The target was an Arc family DNA-binding protein from Acinetobacter, or possibly one domain of it: MSNNGGNLTIQYNLRWSEEMRDRIAAAAKENTRSMNQEIIARLEESFNNDISDSTLDAVISSFLFGLISKYESQKKAHLALIPKAELYNDENAIKLFTKEAERCDMLVSEIQDILRSFKSSIDSSI

The starting binder was a nanobody, numbered here sequentially along its chain: QVQLVESGGGSAQPGGSLRLSCAVSGSTDSIIEMGWFRQAPGKQRELVARINAVFGRINYADSVKGRFTISRDNGWNTVYLQSNSLKPEDSAVYYCNVNKYDSELGRPVDYWGQGTQVTVSS

This is the structural model for those sequences.
């Protein structure tokens, strides 16, 4: 759809709140275009720009798997320090790195429980 | 790493039905979404249906709503597309898609099948 405020031939009277008028006017000024151009652009955008629940679902899912990956990487890093601590017979360091690795496991387990709770509510539309 | 194998494509008459299947081999842990896309000659690949593996939300393209149904088994080892009331405009190569978090790359990665042809005679 090609739109220009001066080329539009269909007119429809629109009633709106003073707050909505002010919000659109501010946006039109920021974008250096008329009120009519701003409205048409936003209507066109709403037909094409779809921030849906499914898009948000994918972002949240990726974030949760990313946290799991982060804590698994941190666990690996702590475990990698244990052989050196053993070489120096540093019992306190061994305990610390073991405890930190266990904490990472607990965090991963908690995130996996969250994921499983969502999966238990999944609609299986066979 | 996963591999995807589609099956169930073929020819149908208008108003007919086909059931597409996609077998997923490899680890299904960290699957974010599974779905079906299609591509007709001279057109871009378009979403047909998808399901989020974490939240269970299903989305259909407007052109197939009420006619197509996506489903999966409990282990996410197979995803299905039941395609009813087929029309000539549904003719396309149908691709299975899996979006999975890759811990080595630190980001989601898309996997695609080789595609299966669906032809609806006019």
């Amino acid at each position: 759809m090609s739109n220009n405020g001066g080329n539009l031939t269909i007119q429809y009277n629109l009633r709106w709140s003073e707050e909505m008028r002010d919000r659109i006017a501010a946006a039109a000024k920021e974008n250096t275009r008329s009120m009519n151009q701003e409205i048409i652009a936003r209507l066109e955008e709403s037909f094409n720009n779809d921030i849906s629940d499914s898009t948000l679902d994918a972002v949240i899912s990726s974030f949760l798997f990313g946290l799991i990956s982060k804590y698994e990487s941190q666990k690996k890093a702590h475990l990698a320090l244990i052989p050196k601590a053993e070489l120096y017979n540093d019992e306190n360091a061994i305990k610390l790195f073991t405890k930190e690795a266990e904490r990472c496991d607990m965090l991963v387990s908690e995130i996996q429980d969250i994921l499983r709770s969502f999966k238990s509510s999944i609609d299986s539309s066979i | 790493q996963v591999q995807l194998v589609e099956s169930g494509g073929g020819s149908a008459q208008p108003g007919g039905s086909l059931r597409l299947s996609c077998a997923v081999s490899g680890s299904t842990d960290s699957i974010i979404e599974m779905g079906w896309f299609r591509q007709a000659p001279g057109k871009q690949r378009e979403l047909v249906a998808r399901i989020n593996a974490v939240f269970g939300r299903i989305n259909y393209a407007d052109s197939v709503k009420g006619r197509f149904t996506i489903s999966r088994d409990n282990g996410w080892n197979t995803v299905y597309l039941q395609s009813n009331s087929l029309k000539p405009e549904d003719s396309a190569v149908y691709y299975c898609n899996v979006n999975k978090y890759d811990s080595e790359l630190g980001r989601p990665v898309d996997y695609w099948g080789q595609g299966t042809q669906v032809t609806v005679s006019s």

Every structure and outcome below reflects a computational prediction of the interface, and none was measured in a lab.

The first variant, R57P, seemed to diminish predicted affinity. In the starting design, which served as the reference, R57 in the binder's CDR2 lay against target D53, S54 and D57 and formed salt bridges with the aspartates. With proline there, the binder could not be placed with confidence. Proline has neither arginine's reach nor its charge, and it constrains the backbone, any of which could have mattered.

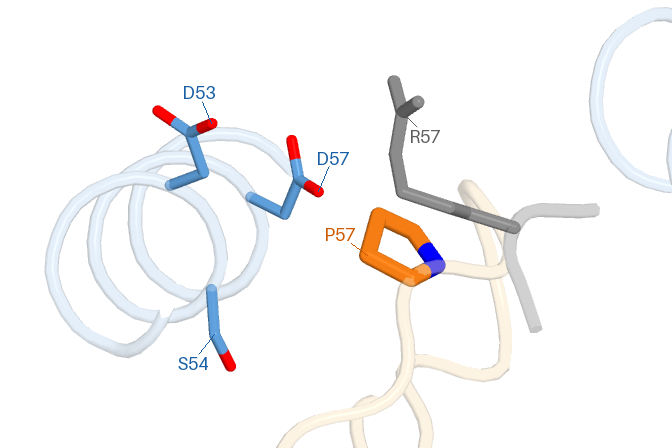
R57P beside target D53, S54 and D57, with the old side chain in gray, the new one in orange and target residues in blue. These views use one predicted model apiece and draw its polar contacts as dashes; the discussion ignores those that don't recur across predictions.

The binder bearing F55Y/S103K was predicted to engage the target less tightly than the reference did. F55 in CDR2 had packed against target D57, I60 and F118, while S103 in CDR3 only grazed target S69. The edits added a hydroxyl at a largely hydrophobic contact and a positive charge at the periphery. No reliable pose emerged, and the loss could not be assigned to either edit.

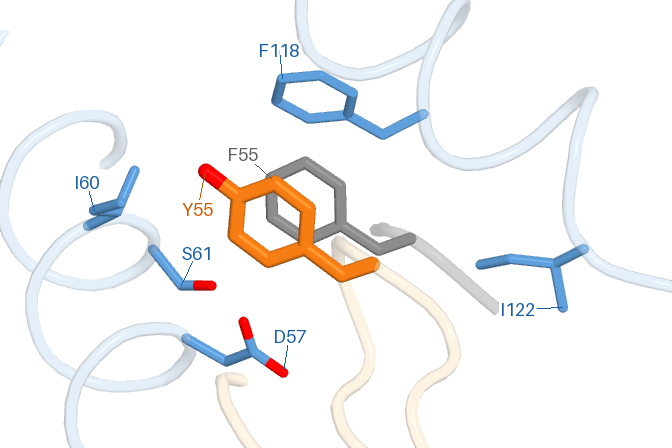
F55Y with target D57, I60, S61, F118 and I122.

In predicted binding, N59L against the reference came out to the variant's advantage. N59 in CDR2 had made a hydrogen bond to target S54. Leucine gave that up and packed against target D50, I51 and S54, while the binder's framework K65 gained a salt bridge with target D50. Covering the nonpolar I51, along with the new charge pair, was probably worth more than an exposed hydrogen bond that water could replace. N59L was carried forward into the reference.

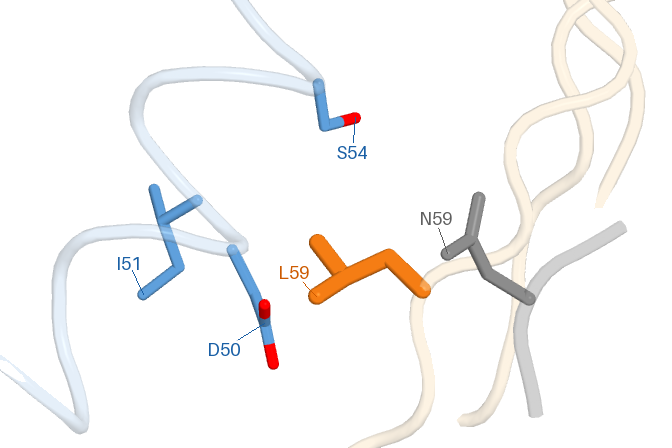
N59L with target D50, I51 and S54.

Judged against this new reference, S103G conferred essentially no change in predicted binding. Serine and glycine alike only brushed target S69, so the serine side chain apparently contributed little at this stage. The edit was not kept.

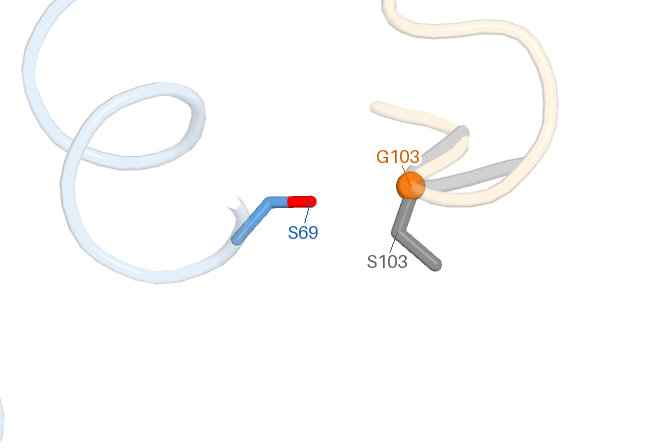
S103G near target S69.

With F55R, modelled binding weakened sharply. The phenyl ring that had rested on target D57, I60 and F118 became a flexible, charged side chain, and the complex had no dependable pose. Target D57 might look like a partner for arginine, but I60 and F118 are hydrophobic, and a charge placed against them would likely pay heavily for shedding its water.

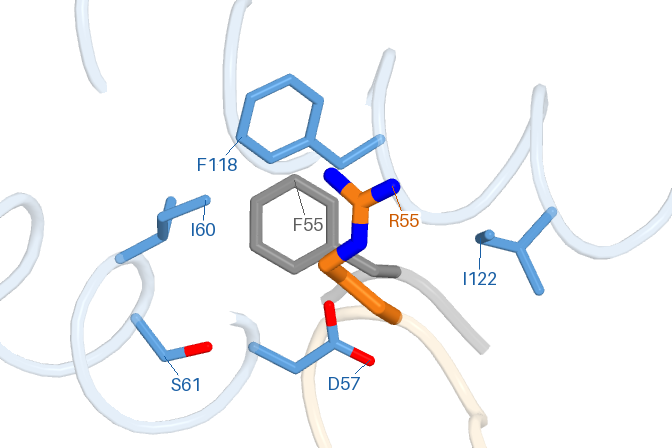
F55R with target D57, I60, S61, F118 and I122.

With Y101P introduced, the binder's computed affinity fell steeply. Y101 in CDR3 had lain over target F65 and G66, where glycine's lack of a side chain lets a ring approach the helix closely. The variant's placement was too uncertain to read contacts from. Proline presumably removed that broad covering surface and may also have distorted the loop.

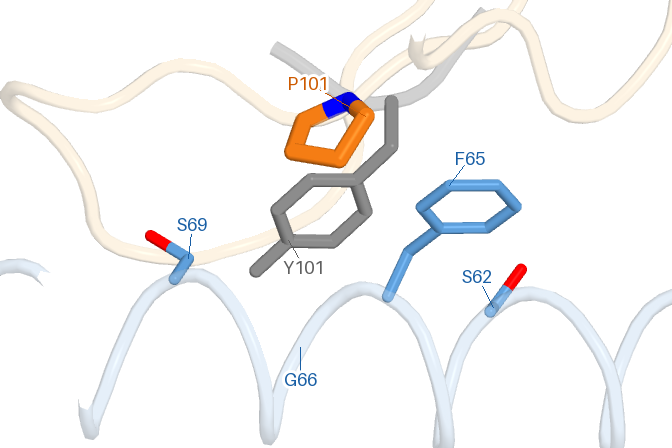
Y101P with target S62, F65, G66 and S69.

R57D seemed to diminish predicted affinity greatly. It put a negative charge where the binder's arginine had paired with target D53 and D57, and no trustworthy pose resulted. Repulsion replacing attraction was the likely cause. Together with R57P, this suggested that the acidic patch favored a long, positively charged partner.

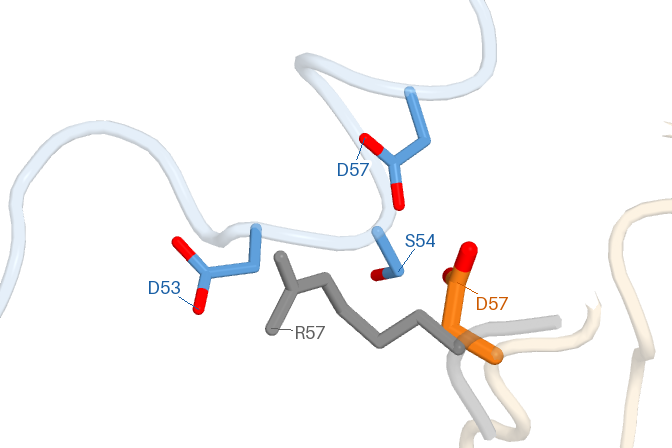
R57D with target D53, S54 and D57.

The binder bearing A53L was expected to engage the target about as tightly as the reference did. A53 in CDR2 had only skimmed target K119, and leucine skimmed K119 and I122. Elsewhere, binder I32 lost its packing on target A58, and binder R57 its packing on target S54. The extra bulk apparently found no pocket to fill, and alanine was retained.

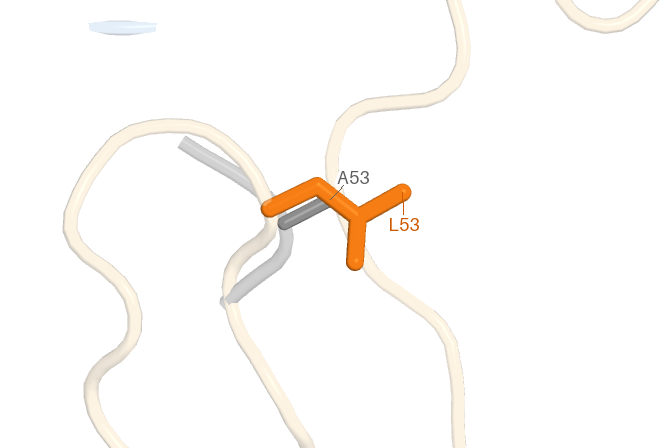
A53L, with no target residue close enough to be drawn.

Setting F55L against the reference gave the predicted advantage to the reference. Leucine still packed on target D57 and F118 and reached I122, but it lost I60. A new hydrogen bond from binder N52 to the backbone of target D57 did not make up the difference. Hydrophobicity alone therefore seemed insufficient at position 55, where the flat phenyl ring probably fitted better.

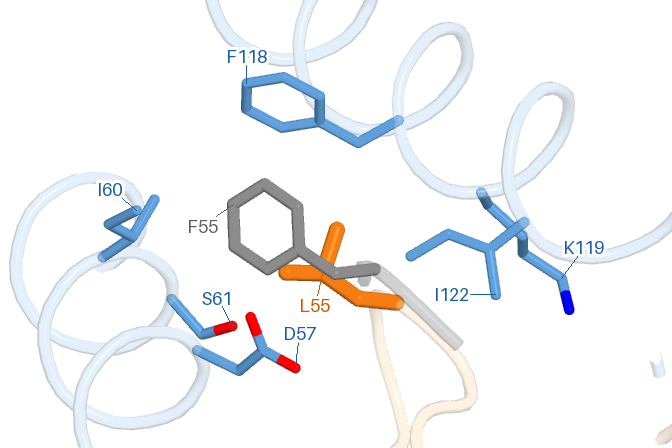
F55L with target D57, I60, S61, F118, K119 and I122.

Judged against the reference, F55L/Y101F conferred diminished binding in the prediction. L55 again touched target D57 and F118 without reaching I60, and binder R57 came away from target S54. F101 preserved tyrosine's packing on target F65 and G66, so those contacts did not require the hydroxyl. F55L had already scored as a loss alone and could account for this result, leaving the effect of Y101F unresolved.

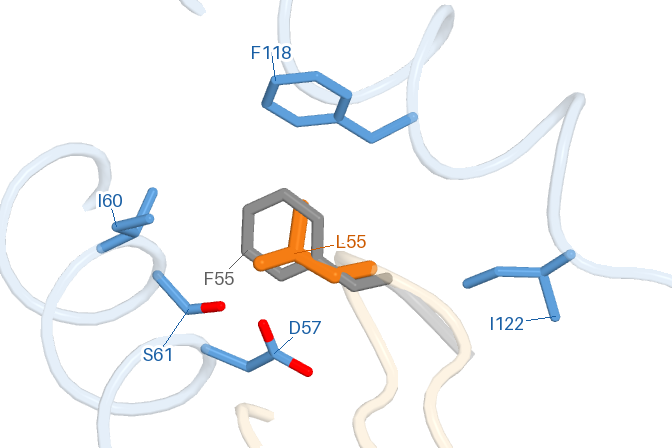
F55L with target D57, I60, S61, F118 and I122.

With S30K, predicted binding improved. S30 in CDR1 had packed only against target F65. Lysine kept that contact, extended to target S69 and formed a salt bridge with target E72. In CDR3, Y101 gained packing on target S69, and S103 gained a hydrogen bond to it. Lysine plausibly suited the site because its hydrocarbon stem could lie along the helix while its charged tip reached the glutamate. S30K joined N59L in the reference.

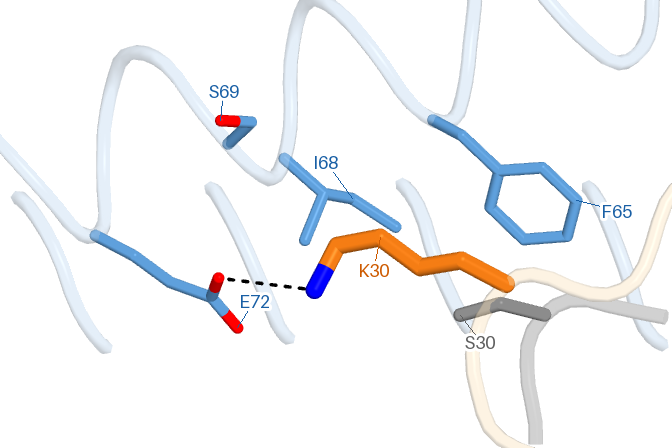
S30K with target F65, I68, S69 and E72.

With K30L/V54Y introduced, the computed affinity fell. L30 retained target F65 but lost S69 and the salt bridge with E72. V54 in CDR2 had nestled among target S61, F65, L115 and F118, with a backbone-to-backbone hydrogen bond to target K119. Tyrosine lost that bond and packed only on L115 and K119. Binder E33 gained target A58, and binder F55 gained target L115 and K119, while binder I32 lost target S61. Both edited sites gave up contacts, so this variant could not apportion the cost.

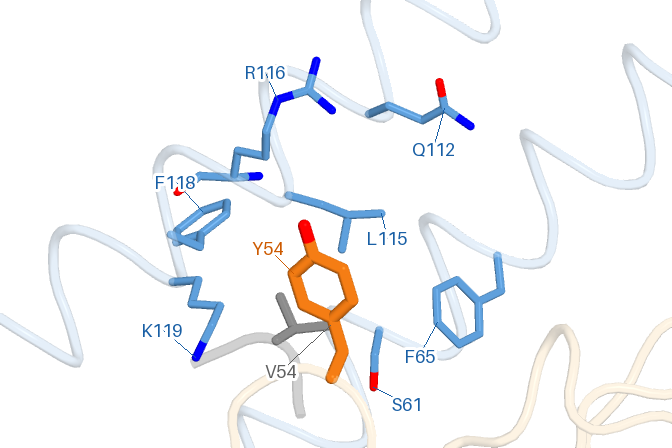
V54Y with target S61, F65, Q112, L115, R116, F118 and K119.

N52H seemed to diminish predicted affinity severely. N52 in CDR2 had packed on target D57 and hydrogen-bonded to target S61. Histidine kept both interactions and added a hydrogen bond to the backbone of target D57, so its own contacts did not explain the drop. Its neighbors offered a clue: binder I32 lost target A58 and S61, and binder R57 lost its packing on target D57. The larger ring may have pushed the surrounding surfaces apart.

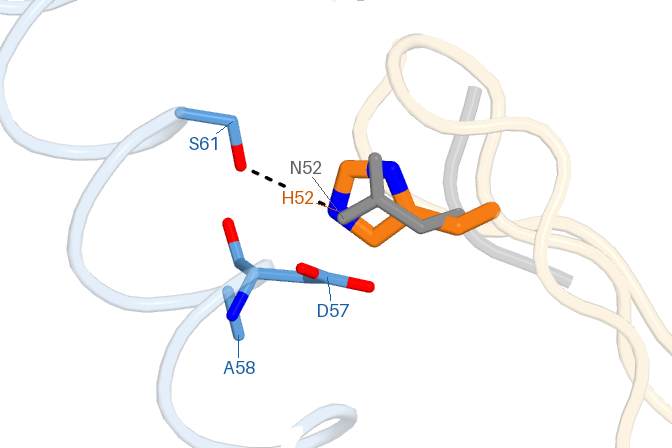
N52H with target D57, A58 and S61.

The binder bearing V54Y alone was predicted to engage the target less tightly than the reference did. Tyrosine again packed on target L115 and K119, giving up S61, F65, F118 and the backbone hydrogen bond. Binder N52 gained a hydrogen bond to the backbone of target D57, but that did not compensate. V54Y thus carried a cost without K30L, probably because the ring was too large for the recess that valine filled.

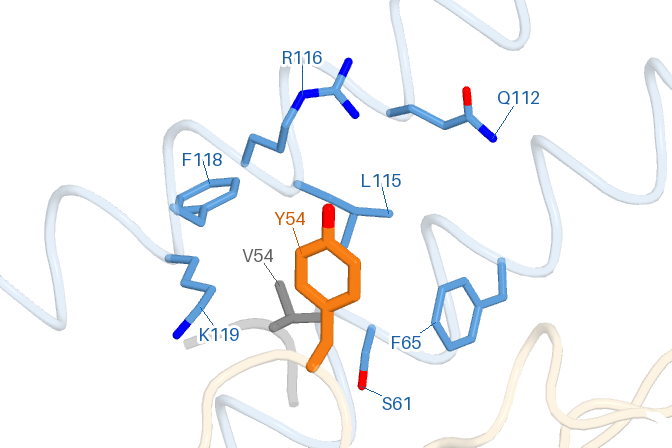
V54Y with target S61, F65, Q112, L115, R116, F118 and K119.

In predicted binding, I31L/S103D against the reference went in the variant's favor. At position 31 in CDR1, leucine made only glancing contact with target F65, as isoleucine had. D103 kept serine's hydrogen bond to target S69 but brought a negative charge near target E72, normally an unfavorable arrangement. The contacts did not explain the gain, and neither edit was tested alone. Both were carried forward.

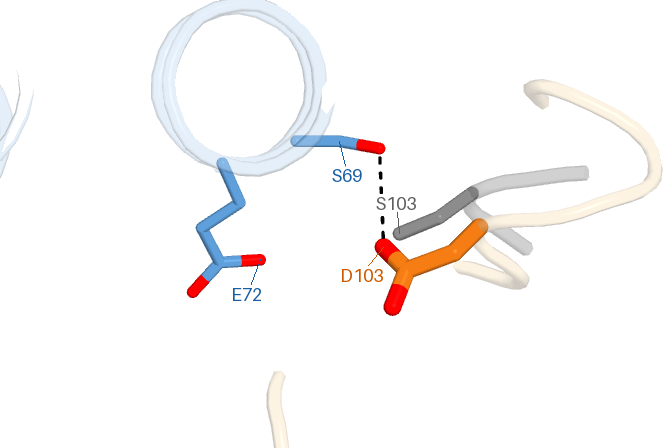
S103D with target S69 and E72.

The best design overall was S30K/I31L/N59L/S103D. It was predicted to bind far better than the starting nanobody, with a moderately confident interface, and had this sequence: QVQLVESGGGSAQPGGSLRLSCAVSGSTDKLIEMGWFRQAPGKQRELVARINAVFGRILYADSVKGRFTISRDNGWNTVYLQSNSLKPEDSAVYYCNVNKYDDELGRPVDYWGQGTQVTVSS

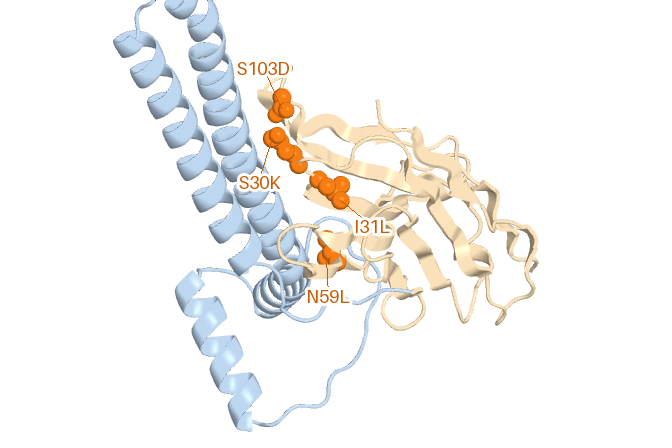
The whole final complex, with the target in pale blue, the binder in pale orange and the side chains that differ from the start as orange spheres.

Taken together, the predictions favored a binder that followed the target's helical surface from D50 to E72 and also covered L115 and F118, with CDR2 carrying much of the interface. In the hydrophobic middle, they favored a compact valine at binder position 54, phenylalanine at 55 against target I60 and F118, and an aromatic ring at 101 over target F65 and G66. A small polar asparagine suited position 52, beside target S61. Binder I32 also packed across this region, although it was never edited.

Toward the ends of the site, the predictions favored long, positive side chains facing the target's acids: arginine at binder position 57 for D53 and D57, and lysine at 30 for E72. Leucine at 59 was preferred over asparagine next to target I51. Peripheral positions 53 and 103 tolerated some change, while the modelled benefit of L31 and D103 applied only to the pair. The changes the predictions disfavored were extra bulk at 52 or 54, a charged or smaller side chain at 55, an acid at 57, and proline at 57 or 101.